# Designing a minibinder for an RNA polymerase sigma factor

A tryptophan, with its broad ring and hydrogen-bonding nitrogen, sits in one helix of the target, an RNA polymerase sigma factor. The binder has 82 residues and three helices. All structures and binding changes here are computed predictions, not experimental observations.

Target: MVFEEIYELYWQRIFRLCMGYVNDTELAQDLAQETFIIVWQQLPKFRNESSIGTWIFRIASNNCLRQIEKEKKFAKADLPVNLEEKKQESMEPQIQMLYQYISQLPETDRIIISLELEEVKQAEIAHIVGLSESNIRVKIHRIKEKLTQKFKENGF

Starting binder: QSLLERFASLLSKLVALEEEYNKNNGGEESYSYVHPFFLVYMKARRASESDDDDDSEEAREELERAEAALQAYIRELEAKLQ

The two are predicted to dock like this:
Amino acid sequence: MVFEEIYELYWQRIFRLCMGYVNDTELAQDLAQETFIIVWQQLPKFRNESSIGTWIFRIASNNCLRQIEKEKKFAKADLPVNLEEKKQESMEPQIQMLYQYISQLPETDRIIISLELEEVKQAEIAHIVGLSESNIRVKIHRIKEKLTQKFKENGF
Amino acid sequence: QSLLERFASLLSKLVALEEEYNKNNGGEESYSYVHPFFLVYMKARRASESDDDDDSEEAREELERAEAALQAYIRELEAKLQ
Repeated sequence: MVFEEIYELYWQRIFRLCMGYVNDTELAQDLAQETFIIVWQQLPKFRNESSIGTWIFRIASNNCLRQIEKEKKFAKADLPVNLEEKKQESMEPQIQMLYQYISQLPETDRIIISLELEEVKQAEIAHIVGLSESNIRVKIHRIKEKLTQKFKENGF
Repeated sequence: QSLLERFASLLSKLVALEEEYNKNNGGEESYSYVHPFFLVYMKARRASESDDDDDSEEAREELERAEAALQAYIRELEAKLQ
């Protein structure tokens, strides 16, 4: 498991989790980057007690939950280098609405539905957030029902 | 030691120093200088795996300039921790 392969495989999925949590592109990029800095540091100590994906999603989820009470400011430092090649993607209205809705949920529910949308198994979600699997199943069902209704009402 | 390996070592040192600094300052509000340097490092890593010679040279030059700035930030933070 080489870090570069992990970074490429999981960057977009972690970014989407962070977007659902904060609904802010710059902050979500910073949270995703911080997640991968932690992964980069801790990968030599990873013991395969879970899948690599579950491990990364746990780090990202914990990072998001810690962020809710604190605003982290990540410097655009006065570097002697040019960092202009950040890609800014426009989002489809459906995707914007999704993140707007998710980010208004209670903090733990944001994590639960974002992990479900990234196809993390519900047993793993339960372990990450510390709830029963049946509680997770009920919460996911309710959130998905409301998402479907909201998209219908907005013609998506 | 390659430029990438040297830079990675400096980055690891900065992360540890920032963790120590945040502990000493209560840890409630943090400002990380690691993120800009990590971006330059990752750009250089991706470029070194690419066959595009122009992108690789540009990323390497950026990494060389960033190394000096990274060393300066490390020295500054070390002074604050003493």

Each mutant is built on the running best and compared with it. Edits always refer to the binder.

## 1. S12T/V15I/E19Q

These edits lie in helix 1, whose original contacts are unknown because the starting binder has no reliable docked position. When you put them into the binder, predicted affinity rises, and this mutant becomes the running best.

Thr12 hydrogen-bonds to target Trp40, Gln19 hydrogen-bonds to target Gln41, and Ile15 packs against both and target Ile37. A hydrophobic side chain flanked by polar ones plausibly suits this mixed surface, though no edit can be credited individually.

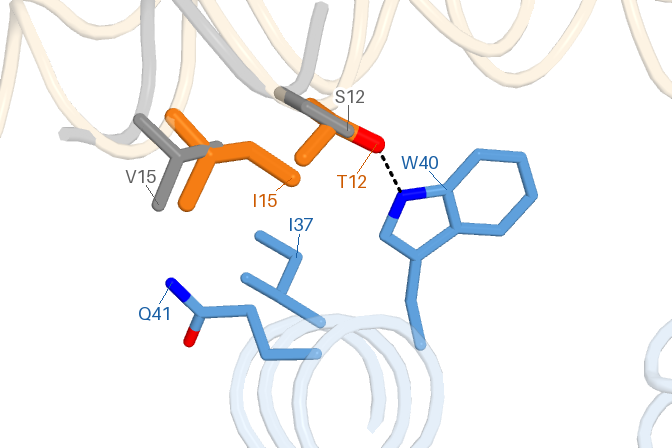
V15I and S12T near target Ile37, Trp40 and Gln41, with old side chains gray, new ones orange and target residues blue. In every panel, a dashed line is a polar contact in that particular model; some don't hold up in repeat predictions, and the text doesn't count them.

## 2. M42L/E62R/R65W

Met42 in helix 2 packs against target Phe3 and Tyr7. In helix 3, Glu62 grazes target Asn82 and Leu83, and Arg65 grazes target Val81. The predicted outcome is a large loss of binding.

The mutant has no dependable placement. Altered branching, a reversed charge or tryptophan's bulk could each contribute.

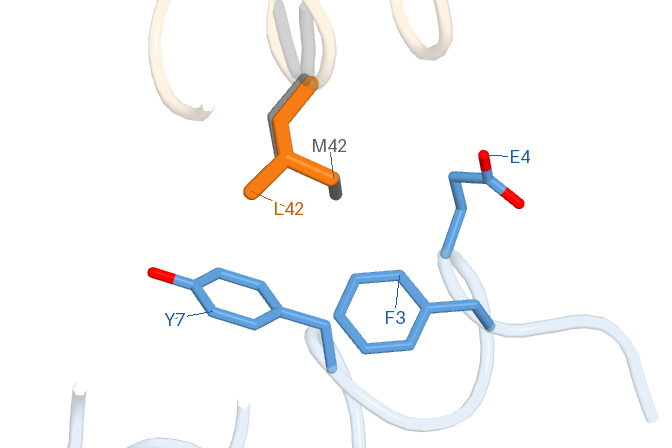
M42L overlaid on the earlier pose, near target Phe3, Glu4 and Tyr7.

## 3. L11F/T12Q/N22Q

In helix 1, Leu11 brushes target Trp40, Thr12 hydrogen-bonds to it, and Asn22 has no steady partner. If this mutant is tested, it is expected to come out behind the running best.

Docking becomes uncertain. Two larger side chains may crowd the tryptophan.

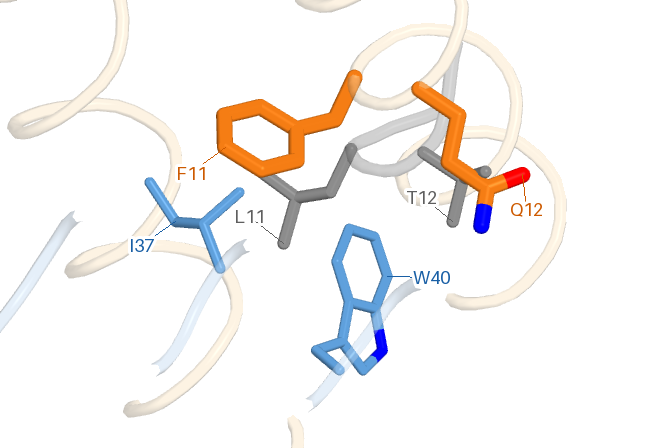
L11F and T12Q near target Ile37 and Trp40.

## 4. H35Y/Y41K

In helix 2, His35 hydrogen-bonds to target Gln33 and packs against it and Phe74. Binder Tyr41 hydrogen-bonds to target Glu4 and rests on Trp40. With both edits, the prediction is a much poorer binder.

No reliable complex emerges. Tyrosine may be too long for position 35, while lysine gives up the ring at 41.

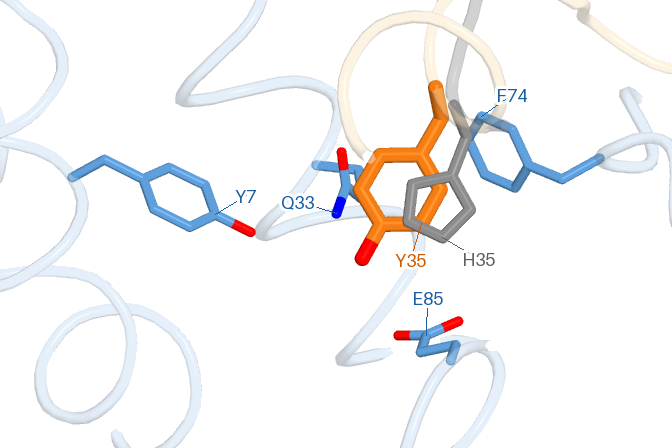
H35Y overlaid on the earlier pose, near target Tyr7, Gln33 and Phe74.

## 5. P36M/Y41F

Pro36 in helix 2 contacts target Leu79 and Leu83, while binder Tyr41 meets target Glu4 and Trp40. When these edits go in, predicted affinity falls sharply.

The binder's position becomes uncertain. Flexible methionine may replace proline's compact ring poorly, but the loss of the tyrosine hydroxyl prevents a clean attribution.

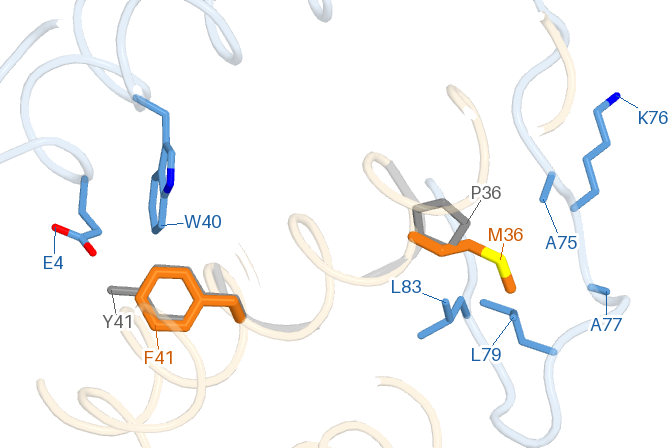
P36M and Y41F overlaid on the earlier pose, near target Glu4, Trp40, Leu79 and Leu83.

## 6. Y33H/V34A/F38H

Tyr33, in the binder's loop, touches target Ala75. In helix 2, Val34 meets target Ile37, and Phe38 meets target Phe3 and Tyr7. The computed outcome is a steep loss of binding.

No convincing pose remains. All three replacements offer less hydrophobic surface, which probably matters against these largely nonpolar partners.

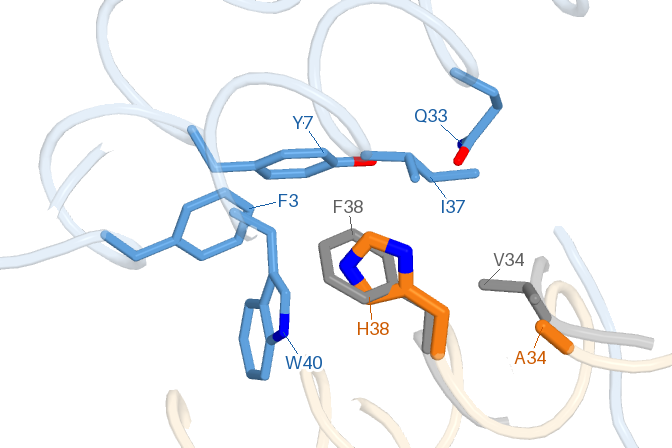
F38H and V34A overlaid on the earlier pose, near target Phe3, Tyr7 and Ile37.

## 7. S30Y/Y31E

In the binder's loop, Ser30 forms a backbone-to-backbone hydrogen bond with target Lys73, and Tyr31 lies against that lysine. If tested, this mutant is predicted to fall far behind the running best.

It does not dock reliably, although glutamate could pair with lysine. The edits may disturb the loop's shape or packing.

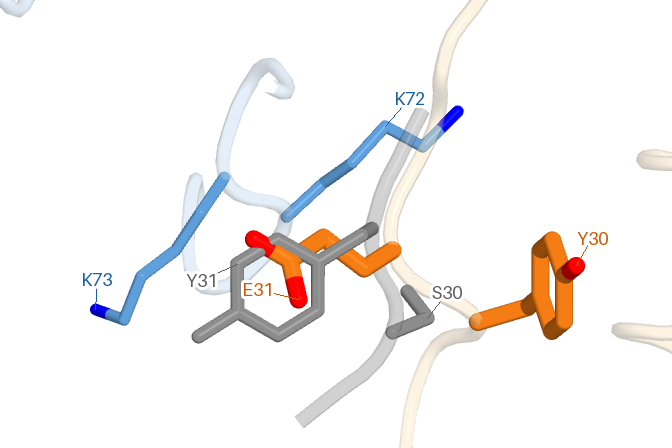
Y31E and S30Y overlaid on the earlier pose, near target Lys72 and Lys73.

## 8. M42V

Met42 in helix 2 rests on target Phe3 and Tyr7. With valine here, the prediction is a much better binder, and M42V joins the running best.

Val42 keeps both contacts and adds target Glu4 and Glu8. Binder His35 trades its hydrogen bond to target Gln33 for one to Tyr7, packing against Tyr7 and Trp11 while leaving Phe74. Binder Ser32 loses a backbone bond to target Ala75. The short, branched valine may let helix 2 settle closer to the aromatic patch.

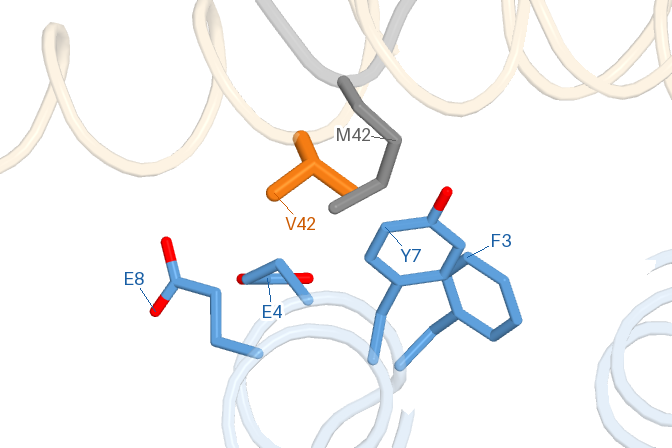
M42V near target Phe3, Glu4, Tyr7 and Glu8.

## 9. V34F

Val34 in helix 2 packs against target Ile37. When you put phenylalanine here, modelled affinity drops steeply.

The complex is no longer well defined. This single edit suggests that the space suits valine but cannot hold a large ring.

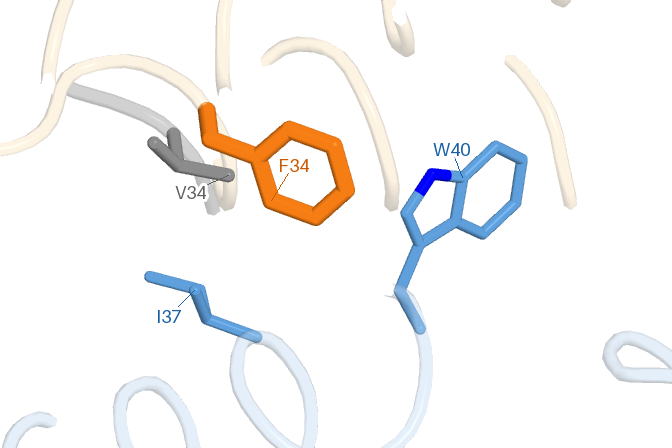
V34F near target Ile37 and Trp40.

## 10. F37S/A66S

Phe37 in helix 2 covers target Leu79 and Leu83, while Ala66 in helix 3 grazes target Val81 and Leu83. The predicted outcome is a loss of binding.

The binder shifts, and neither serine holds a steady contact. Small polar side chains probably cover this hydrophobic loop poorly.

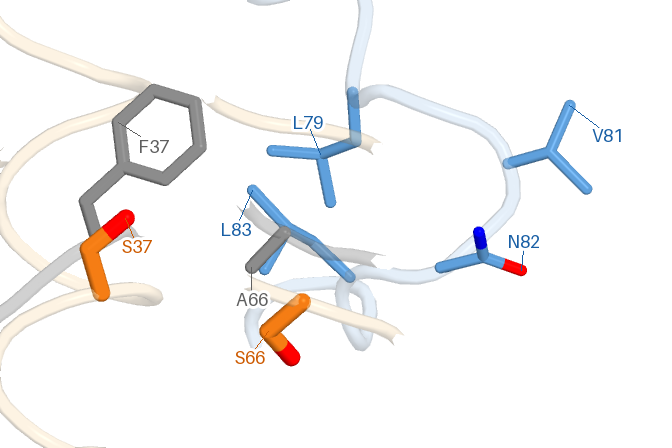
F37S and A66S near target Leu79, Val81 and Leu83.

## 11. F38M/Y41P/R65N

In helix 2, Phe38 contacts target Phe3, Tyr7, Phe36, Ile37 and Trp40, and Tyr41 also meets Trp40. Arg65 in helix 3 touches target Val81. If tested, the mutant is expected to finish far behind the running best.

No trustworthy pose is found. Proline within a helix is a natural suspect, though the other edits may contribute.

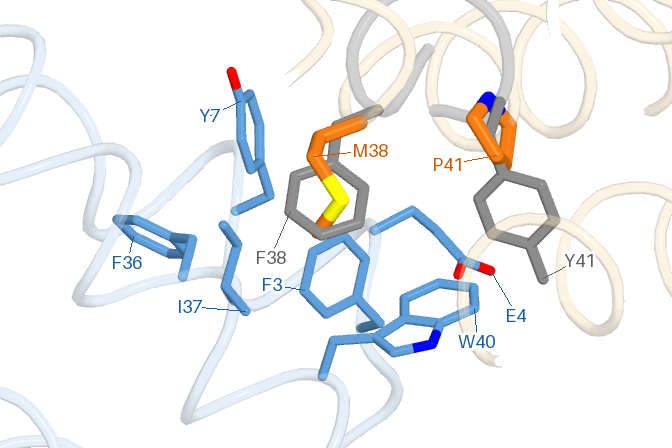
F38M and Y41P overlaid on the earlier pose, near target Phe3, Tyr7, Phe36, Ile37 and Trp40.

## 12. V42L/Y73F

Val42 in helix 2 touches target Phe3, Glu4, Tyr7 and Glu8, whereas Tyr73 in helix 3 has no steady partner. With these edits, the prediction is a far poorer binder.

Docking is unreliable, as in the earlier mutant with Leu42. Leucine branches farther from the backbone than valine and may fit badly, though it is not tested alone.

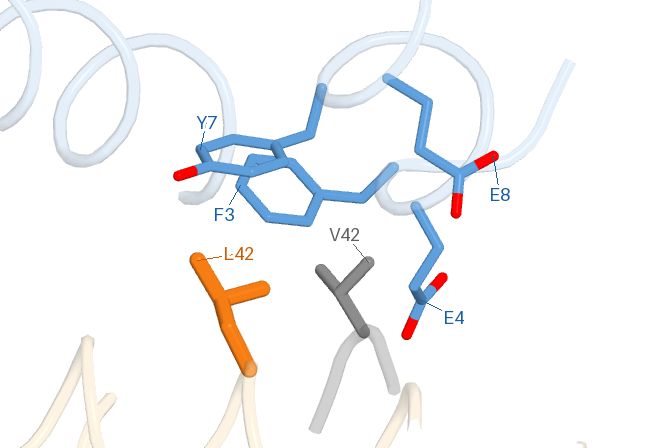
V42L near target Phe3, Glu4, Tyr7 and Glu8.

## 13. V40L

Binder Val40 in helix 2 packs against target Leu83. When leucine takes its place, predicted affinity falls.

Leu40 makes no steady contact, and binder His35 stops packing against target Tyr7. Shape seems to matter here more than added hydrophobic bulk.

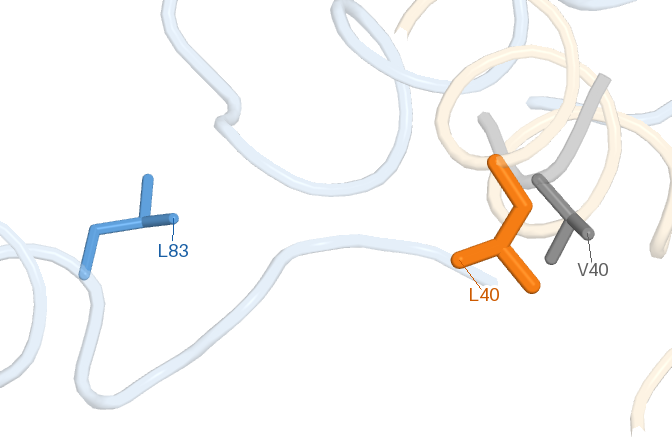
V40L near target Leu83.

## 14. Y31K/H35F/V40I

The binder's loop residue Tyr31 touches target Ala75. In helix 2, His35 hydrogen-bonds to target Tyr7 and packs against Tyr7, Trp11 and Gln33, while Val40 meets target Leu83. The computed outcome is a large loss of binding.

The mutant lacks a reliable placement. Phenylalanine cannot supply histidine's hydrogen bond, which is one possible cause among the three edits.

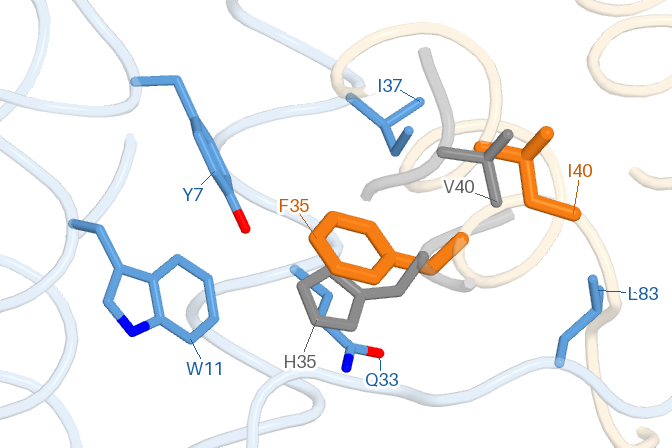
H35F and V40I near target Tyr7, Trp11, Gln33 and Leu83.

## 15. A8L

Ala8 in helix 1 sits against target Trp40. If A8L is tested, it is predicted to trail the running best by a wide margin.

This edit alone leaves the docking uncertain. The tryptophan probably leaves room for little more than a methyl group.

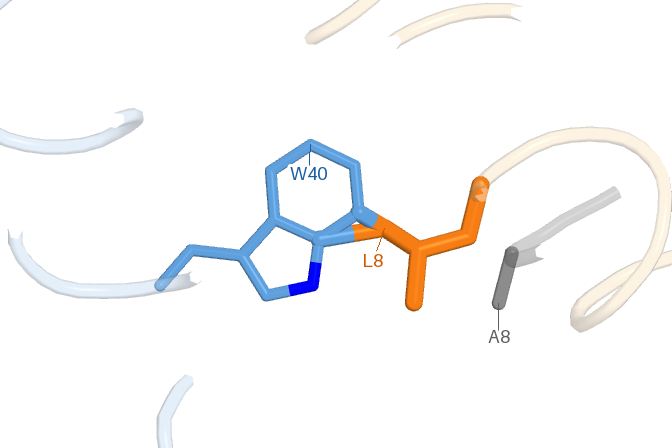
A8L near target Trp40.

## 16. L11Y/Y33E/Y41F

Leu11 in helix 1 and Tyr41 in helix 2 both contact target Trp40, while Tyr33 in the binder's loop touches target Ala75 and Ala77. With these edits, the prediction is a much weaker binder.

No dependable complex appears. A ring at position 11 may again crowd the tryptophan, and glutamate is an unlikely partner for alanines.

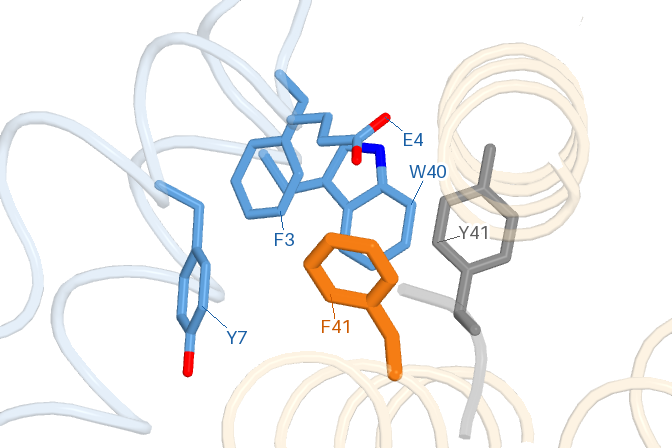
Y41F near target Phe3, Glu4, Tyr7 and Trp40.

## 17. L4F/F38I

Leu4 in helix 1 has no steady partner, while Phe38 in helix 2 touches target Phe3, Tyr7, Phe36, Ile37 and Trp40. When both edits go in, predicted affinity rises, and they are carried forward.

Binder Phe4 makes no steady contact either, and Ile38 retains only target Phe3, Tyr7 and Ile37. Binder Val42 loses target Glu8, but the binder's loop gains backbone hydrogen bonds: Ser30 to target Lys73, and Ser32 to target Lys73 and Ala75. Compact isoleucine may let the loops align, though an indirect effect of L4F remains possible.

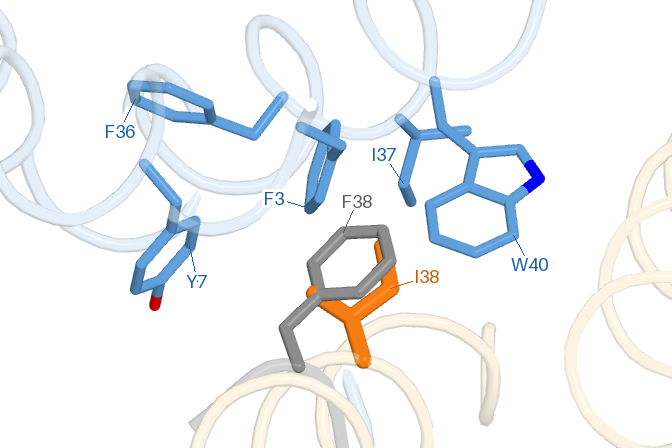
F38I near target Phe3, Tyr7, Phe36, Ile37 and Trp40.

## 18. A8L/L39Y/A69I

Ala8 in helix 1 meets target Trp40, Leu39 in helix 2 bridges target Tyr7 and Leu83, and Ala69 in helix 3 touches target Pro80. The predicted outcome is a severe loss of binding.

No credible pose survives. A8L has a similar effect alone, so little can be inferred about the other two enlargements.

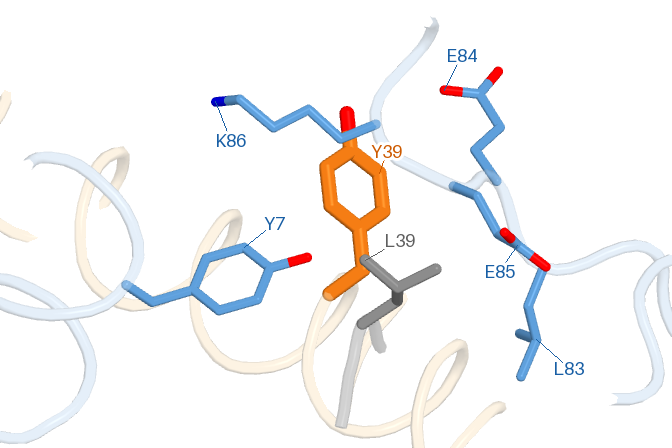
L39Y overlaid on the earlier pose, near target Tyr7, Leu83 and Glu84.

## What the target wants

The best design overall is mutant 17, carrying L4F/S12T/V15I/E19Q/F38I/M42V. It has a well-defined modelled interface and is predicted to bind far better than the starting binder.

Final binder: QSLFERFASLLTKLIALEQEYNKNNGGEESYSYVHPFILVYVKARRASESDDDDDSEEAREELERAEAALQAYIRELEAKLQ

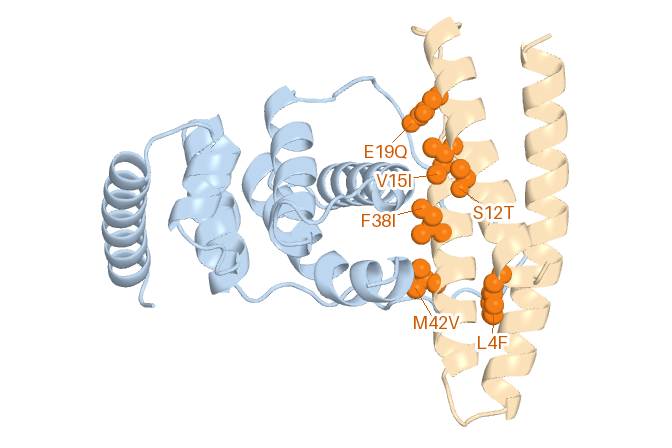
The final complex, with the target pale blue, the binder pale orange and side chains that differ from the start as orange spheres.

The predictions favor closely fitted side chains. Around target Trp40, Ile37 and Gln41, that means a small binder Ala8, nonpolar Leu11, Ile15 and Val34, aromatic Tyr41, and hydrogen-bonding Thr12 and Gln19. Against target Phe3 and Tyr7, they favor compact, branched residues at binder positions 38 and 42, with His35 hydrogen-bonding to that tyrosine. Only the gain from valine at 42 is isolated by a single edit.

Along the target's loop, the favored design pairs binder Ser30 and Ser32 with the backbone, and covers target Leu79 and Leu83 with binder Pro36, Phe37 and Leu39. It also forms salt bridges from binder Glu29, Arg45 and Arg46 to target Lys73, Glu4 and Glu8, respectively, although no mutant probes them.

The clearest things to avoid are leucine at binder position 8 or 40 and phenylalanine at 34. Combined edits also caution against leucine at 42, rings at 11, replacing His35 or Tyr41, and polar residues at 37 or 38.